Q: The target is a bacterial ATP synthase F1 complex delta/epsilon subunit N-terminal domain-containing protein.

Target sequence: MTTTDIKTNTTLSASIKSKEKILFDGTVRTISSVNERGPFDVLPLHANFITLILNYVILDKGLSTERRFDIEKGVLYVLSNKVDVYVGI

Starting nanobody, numbered sequentially along the chain: EVQLQASGGGLVQAGGSLRLSCAASGRISSNAAFAWFRQAPGKEREFVTAILWDGGGRSYTDSVKGRFTISRDNAKNTVYLEMNSLKPEDTAVYYCATDEDSSNIIQRRASPWDYWGQGTQVTVSS

Folding the sequences together gives this model.
């Protein structure tokens, strides 16, 4: 596994929230999860997208900064370069 | 509608290099993504890498990270896969595919991808 990324200035703003608290708020290179079409990655830059998600949310999949949050269900939506994830509802 | 033609495959020794090309004809949406998938005998097509057409963002499967580089040339409507440090387990038919409206989302399963090219064989001998 390599720790080298494509570019250091290519990142997403991400937050992961439950009903009760903020689980993550910061910058990441990628966000990965599963929706009705299967596993997917969200990459930086302009997108508008909303989907139901399940099973997990992985930040920086495959990088040294990787973090995994196991979930049952959630909502992930992207507005431009910001990704908001709501889990546990 | 987009038509894709993959080329550049061949036989190489382990440790060698190849460069694959995927030429697209027709109109390419600025929201499109292009991917390389590969299929070894008896296996399902698996995701290798993808690139966003307009923004250039890239995603790689773990087994090729650091060895393969995807790029694109928007003027030539072509996507490239630079393959270095090739291993026998990289042996497969390589397919390029496009998702006409990815919205910066890379789907890692093959079924959601809209158009597919003919494959090009890559064989890595040990």
């Amino acid at each position: 596994m390599t720790t080298t990324d494509i570019k250091t200035n290519t990142t997403l703003s991400a937050s992961i929230k439950s009903k009760e608290k903020i689980l993550f708020d910061g910058t990441v290179r990628t966000i990965s999860s599963v929706n009705e079409r299967g596993p997917f990655d969200v990459l930086p830059l302009h997108a508008n997208f909303i989907t139901l998600i399940l099973n997990y949310v992985i930040l920086d999949k495959g990088l040294s900064t990787e973090r995994r949050f196991d979930i049952e269900k959630g909502v992930l939506y992207v507005l431009s370069n910001k990704v908001d994830v709501y889990v546990g509802i | 509608e987009v038509q894709l033609q993959a080329s550049g495959g061949g036989l190489v020794q382990a440790g060698g290099s190849l460069r694959l090309s995927c030429a697209a004809s027709g109109r390419i949406s600025s929201n499109a993504a292009f991917a390389w998938f590969r299929q070894a005998p008896g296996k399902e097509r698996e995701f290798v890498t993808a690139i966003l057409w307009d923004g250039g963002g890239r995603s790689y499967t773990d087994s090729v990270k650091g060895r393969f580089t995807i790029s694109r040339d928007n003027a030539k409507n072509t996507v490239y896969l630079e393959m270095n440090s090739l291993k026998p387990e990289d042996t497969a038919v390589y397919y390029c595919a496009t998702d006409e409206d990815s919205s910066n989302i890379i789907q890692r399963r093959a079924s959601p991808w809209d158009y597919w090219g003919q494959g090009t064989q890559v064989t890595v001998s040990s």

A: All structures and outcomes here are computed, not measured.

Q: How does the nanobody's Ile105Val mutant compare with the starting design in affinity?

A: It is predicted to fall short. Ile105, in CDR3, rests against the target's Phe40, Val42 and Phe49. Valine is a carbon shorter and may fill this hydrophobic patch less well, though the mutant has no reliable pose to confirm that.

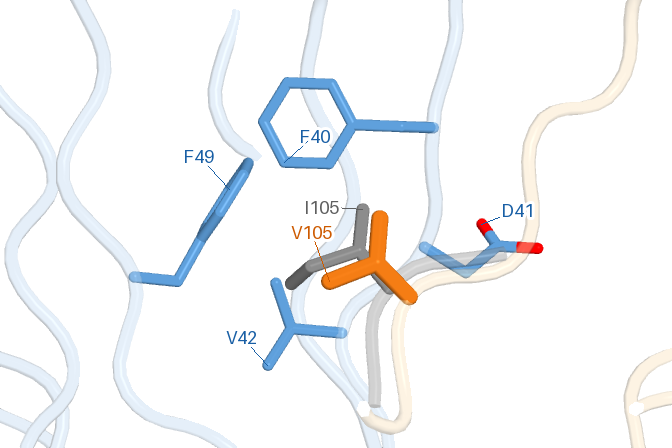
Ile105Val beside target Phe40, Val42 and Phe49, with the old side chain gray, the new one orange and target residues blue. Throughout, dashed lines are the polar contacts of just the one model drawn; the discussion ignores those that don't recur across predictions.

Q: Would Arg108Glu outcompete the starting design?

A: No, it is predicted to lose badly. Arg108 in CDR3 forms a salt bridge with target Asp41, and meets target Pro39 through packing and a backbone hydrogen bond. The mutant cannot be placed with confidence, but glutamate would presumably turn attraction to Asp41 into repulsion.

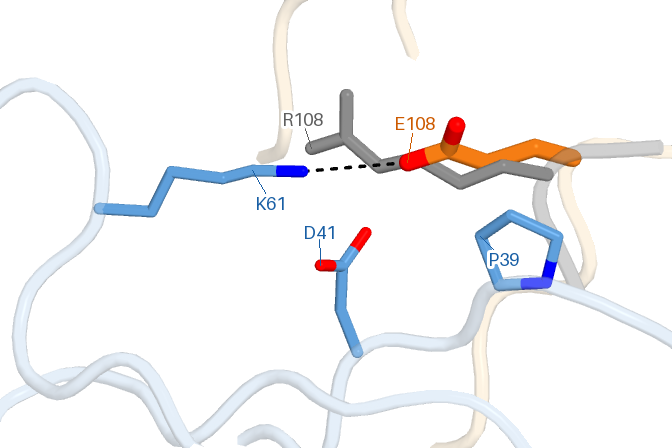
Arg108Glu with target Pro39, Asp41 and Lys61.

Q: Ser103Asp would impair recognition of the target. True?

A: Not true; predicted recognition stays steady. Ser103 in CDR3 only grazes target Ala47. Aspartate sits more firmly against it, while the nanobody's Pro112 loses a backbone hydrogen bond to target Arg37. The starting design remains the best design so far.

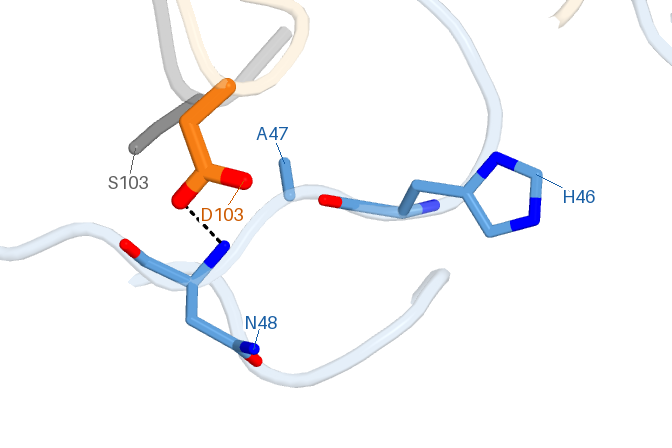
Ser103Asp with target His46, Ala47 and Asn48.

Q: Does Ile106Phe reduce binding?

A: Yes, sharply, in the prediction. Ile106 in CDR3 pairs its backbone with that of target Asp41 and lays its side chain against target Leu43. No dependable pose emerges with phenylalanine, whose rigid ring may fit poorly so close to the paired backbones.

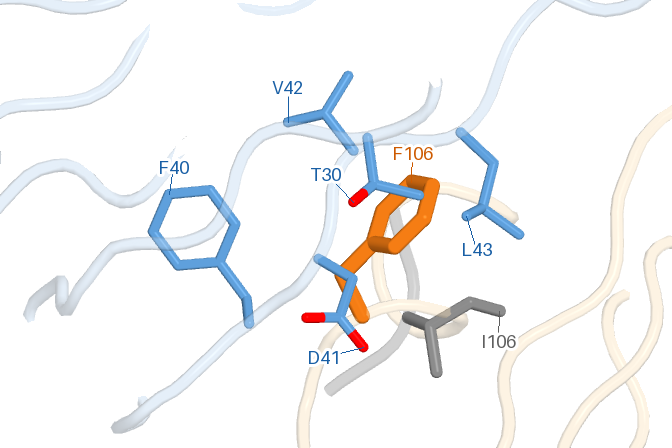
Ile106Phe laid onto the earlier design's pose, with target Phe40, Asp41, Val42 and Leu43.

Q: Is Gly57Ile favourable or unfavourable for binding?

A: Strongly unfavourable, as modelled. Gly57 in CDR2 hardly reaches target Leu43, and the mutant's placement is uncertain, so contacts explain little. A branched side chain might crowd the site or strain a loop shape that glycine allows.

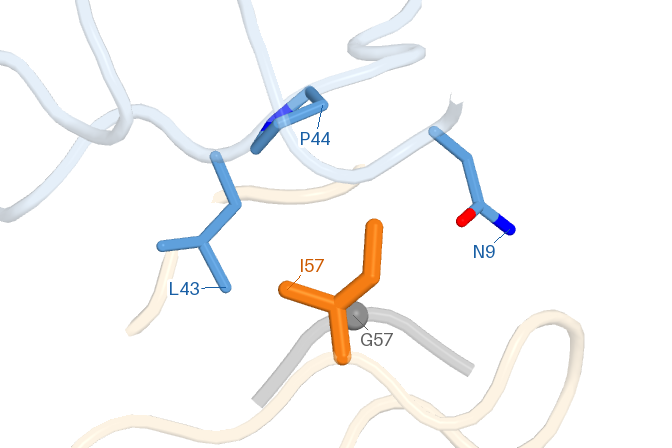
Gly57Ile with target Asn9, Leu43 and Pro44.

Q: How does Ser59Tyr compare with the best design so far?

A: Its predicted affinity falls far short. Ser59 in CDR2 hydrogen-bonds to target Asp41. Tyrosine also has a hydroxyl, but holds it much farther out on a bulky ring, probably spoiling that geometry. The mutant gives no trustworthy pose.

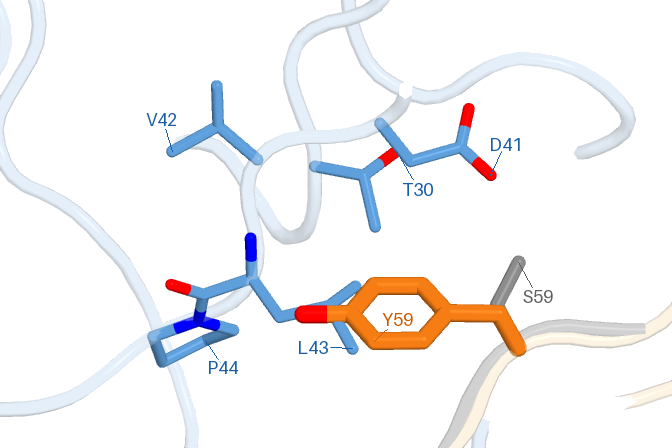
Ser59Tyr laid onto the earlier design's pose, with target Thr30, Asp41 and Leu43.

Q: Would Pro112Asp outcompete the best design so far?

A: No, it is expected to lose by a wide margin. Pro112 in CDR3 lies against target Arg37 and hydrogen-bonds to it through the backbone. Aspartate might seem a natural partner for arginine, yet no convincing complex forms in the model, and the contacts do not say why.

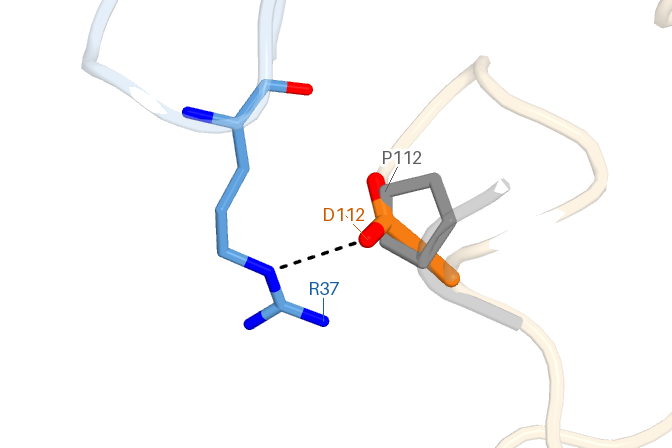
Pro112Asp with target Arg37.

Q: Asn104Gly would impair recognition. True?

A: Not true; predicted recognition improves. Asn104 in CDR3 hydrogen-bonds to the backbone of target Pro44, Leu45 and His46. Glycine gives those bonds up and keeps only the backbone pairing with target Leu43. Contacts alone do not explain the gain, but glycine's flexibility may let that pairing form with less strain. This becomes the best design so far, and Gly104 carries forward.

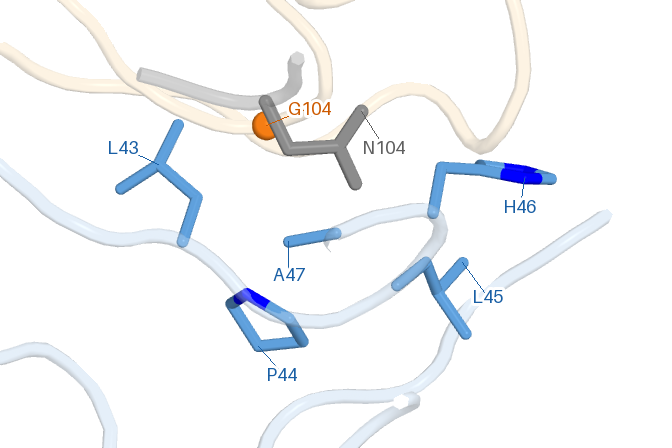
Asn104Gly with target Leu43, Pro44, Leu45 and His46.

Q: Does Ile106Arg reduce binding?

A: Yes, the computed drop is large, and the pose is unresolved. Arginine puts a long, charged side chain where isoleucine covers target Leu43. Although target Asp41 is close, isoleucine meets it through the backbone, so the position may offer little opportunity for a salt bridge.

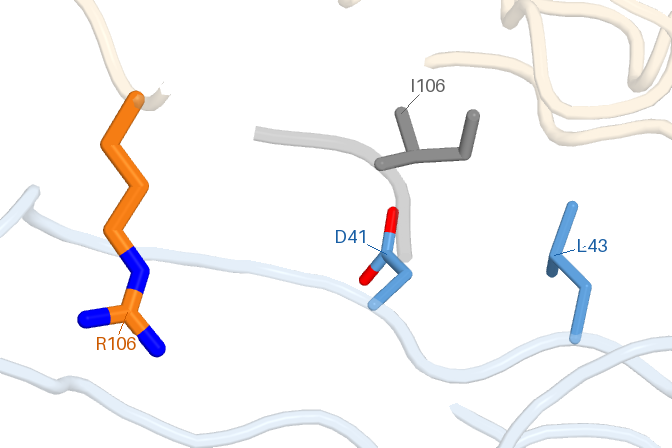
Ile106Arg laid onto the earlier design's pose, with target Asp41 and Leu43.

Q: Is Gln107Tyr favourable or unfavourable?

A: Highly favourable, by prediction. Gln107 in CDR3 leans on target Arg37. Tyrosine keeps that contact, adds packing against target Phe40 and hydrogen-bonds to target Asn35. An aromatic ring plausibly suits a site offering both a phenyl group and the flat, charged end of an arginine. Asn104Gly/Gln107Tyr is now the best design so far.

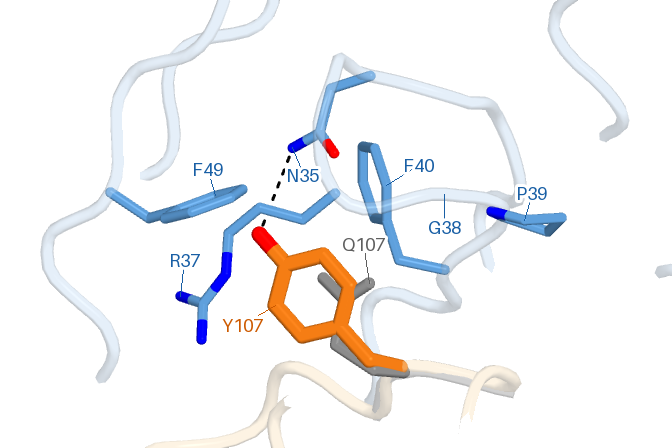
Gln107Tyr with target Asn35, Arg37 and Phe40.

Q: How does Pro112Asn compare with that design?

A: It matches it closely in predicted affinity and is not kept. Proline here only packs against target Arg37; asparagine does so too and adds a hydrogen bond to its backbone. The proline ring therefore seems dispensable. Aspartate's charge may have been the trouble earlier, although that substitution was made in the starting design.

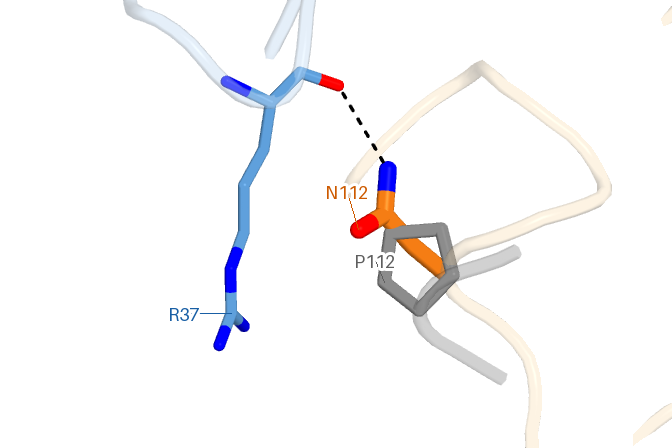
Pro112Asn with target Arg37.

Q: Would Leu52Phe outcompete the best design so far?

A: No, it is predicted to lose heavily. Leu52 in CDR2 nestles against target Leu43 and Leu45. Phenylalanine is also hydrophobic, but larger and flatter, and may not fit among these leucines. Its pose is too uncertain to tell.

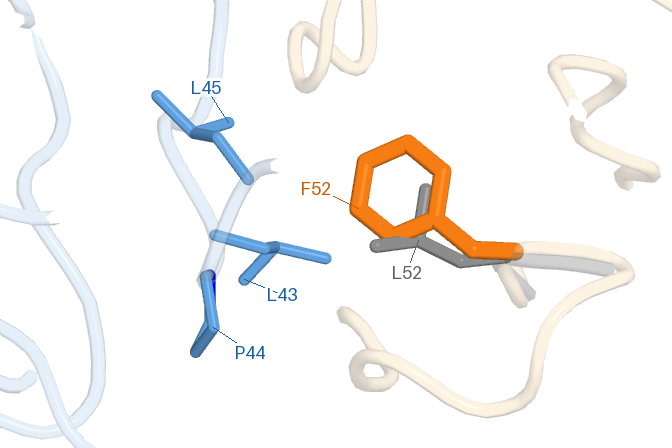
Leu52Phe with target Leu43, Pro44 and Leu45.

Q: Ile106Ser would impair recognition. True?

A: True, modelled recognition is severely impaired, with no credible pose. Small, polar serine would leave target Leu43 without isoleucine's cover. It also lacks the branching near the backbone that probably helps this segment stay extended alongside target Asp41.

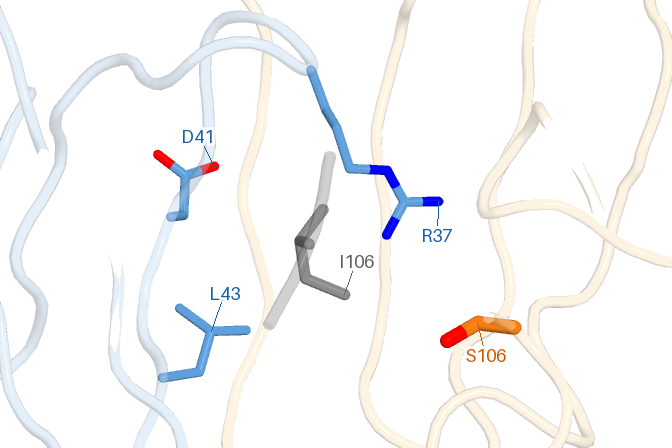
Ile106Ser laid onto the earlier design's pose, with target Arg37, Asp41 and Leu43.

Q: Does Tyr107Phe reduce binding?

A: No, predicted binding holds. Removing the hydroxyl costs the hydrogen bond to target Asn35, while the ring still contacts target Arg37 and Phe40. This suggests that the ring supplies most of tyrosine's advantage over glutamine. Tyr107 stays in place.

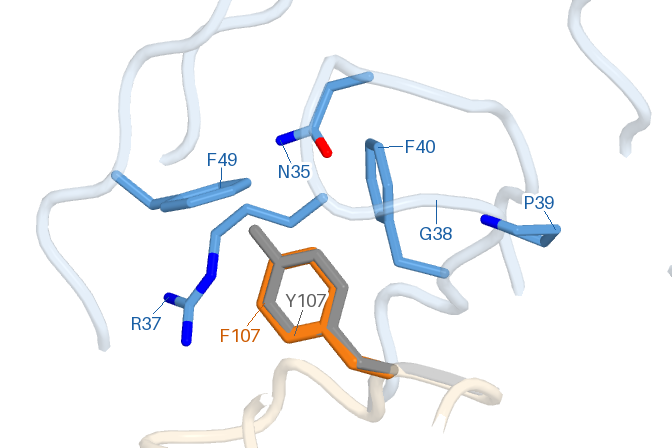
Tyr107Phe with target Asn35, Arg37 and Phe40.

Q: Is Ile106Thr favourable or unfavourable?

A: Unfavourable in the prediction, though less so than the earlier substitutions here. Threonine keeps the backbone bond to target Asp41 but loses the packing on target Leu43. New contacts, from nanobody Ser59 to target Asp41 and nanobody Tyr107 to target Asn35, do not compensate. Threonine's isoleucine-like branching may preserve the backbone shape without providing enough hydrophobic surface.

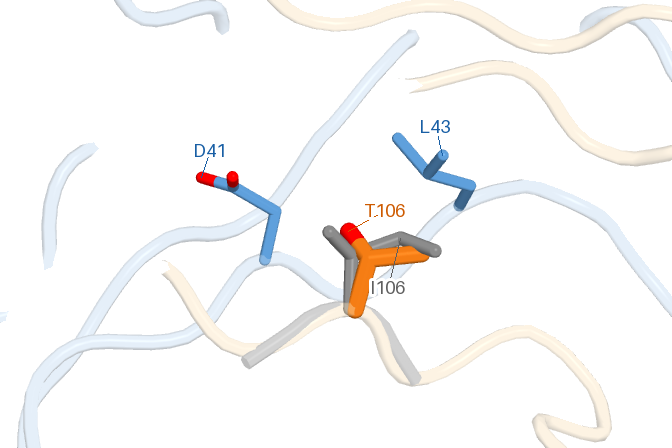
Ile106Thr with target Asp41 and Leu43.

Q: How does Ser103Ala compare with the best design so far?

A: The predicted affinities are about level, and serine is retained. Both side chains merely brush target Leu45 and Ala47. With aspartate also tolerated, this position appears to lie at the fringe of the interface.

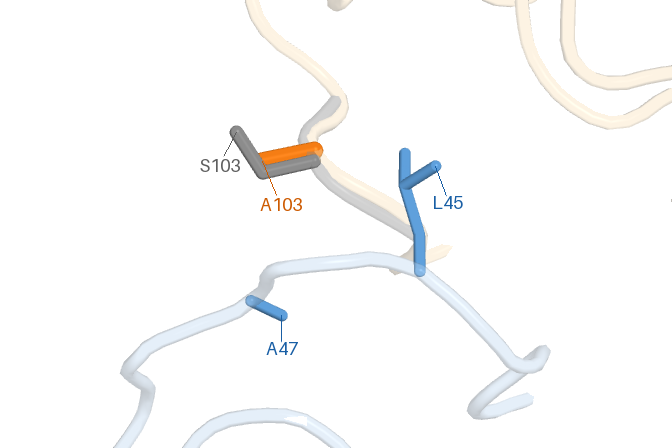
Ser103Ala with target Leu45 and Ala47.

Q: Which design comes out best overall?

A: Asn104Gly/Gln107Tyr, which is predicted to bind far better than the starting nanobody and has a confidently modelled interface.

Final sequence: EVQLQASGGGLVQAGGSLRLSCAASGRISSNAAFAWFRQAPGKEREFVTAILWDGGGRSYTDSVKGRFTISRDNAKNTVYLEMNSLKPEDTAVYYCATDEDSSGIIYRRASPWDYWGQGTQVTVSS

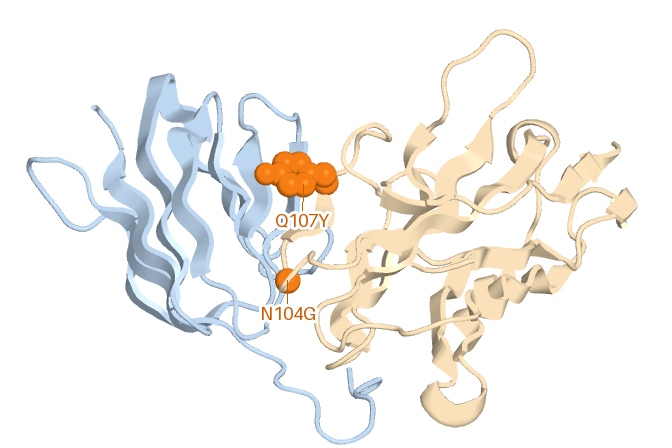
The final complex, with the target pale blue, the nanobody pale orange and the substitutions Asn104Gly and Gln107Tyr as orange spheres.

Q: What does this target want from a binder?

A: The predictions favour a CDR3 that runs alongside the target's Pro39 to Leu43 stretch, with nanobody residues 104, 106 and 108 pairing backbone to backbone with target Leu43, Asp41 and Pro39. Glycine is preferred over asparagine at 104. Isoleucine suits both 105, against target Phe40, Val42 and Phe49, and 106, against target Leu43. Position 107 favours an aromatic ring against target Arg37 and Phe40, with the hydroxyl optional, and 108 favours positively charged arginine beside target Asp41.

In CDR2, the predictions favour Leu52 against the target's leucines, Gly57, and a small Ser59 bonding to target Asp41. Nanobody Arg109 also contacts target Gly38 and Pro39, and framework Asp62 forms a salt bridge with target Lys61, but no substitution probes their importance. There is some freedom at nanobody position 103, and 112 accepts proline or asparagine.

The predictions argue against shortening Ile105, putting aromatic, charged or polar side chains at 106, placing acidic residues at 108 or 112, and adding bulk at 52, 57 or 59. Overall, they favour well-fitted packing around the paired backbones more than additional hydrogen bonds.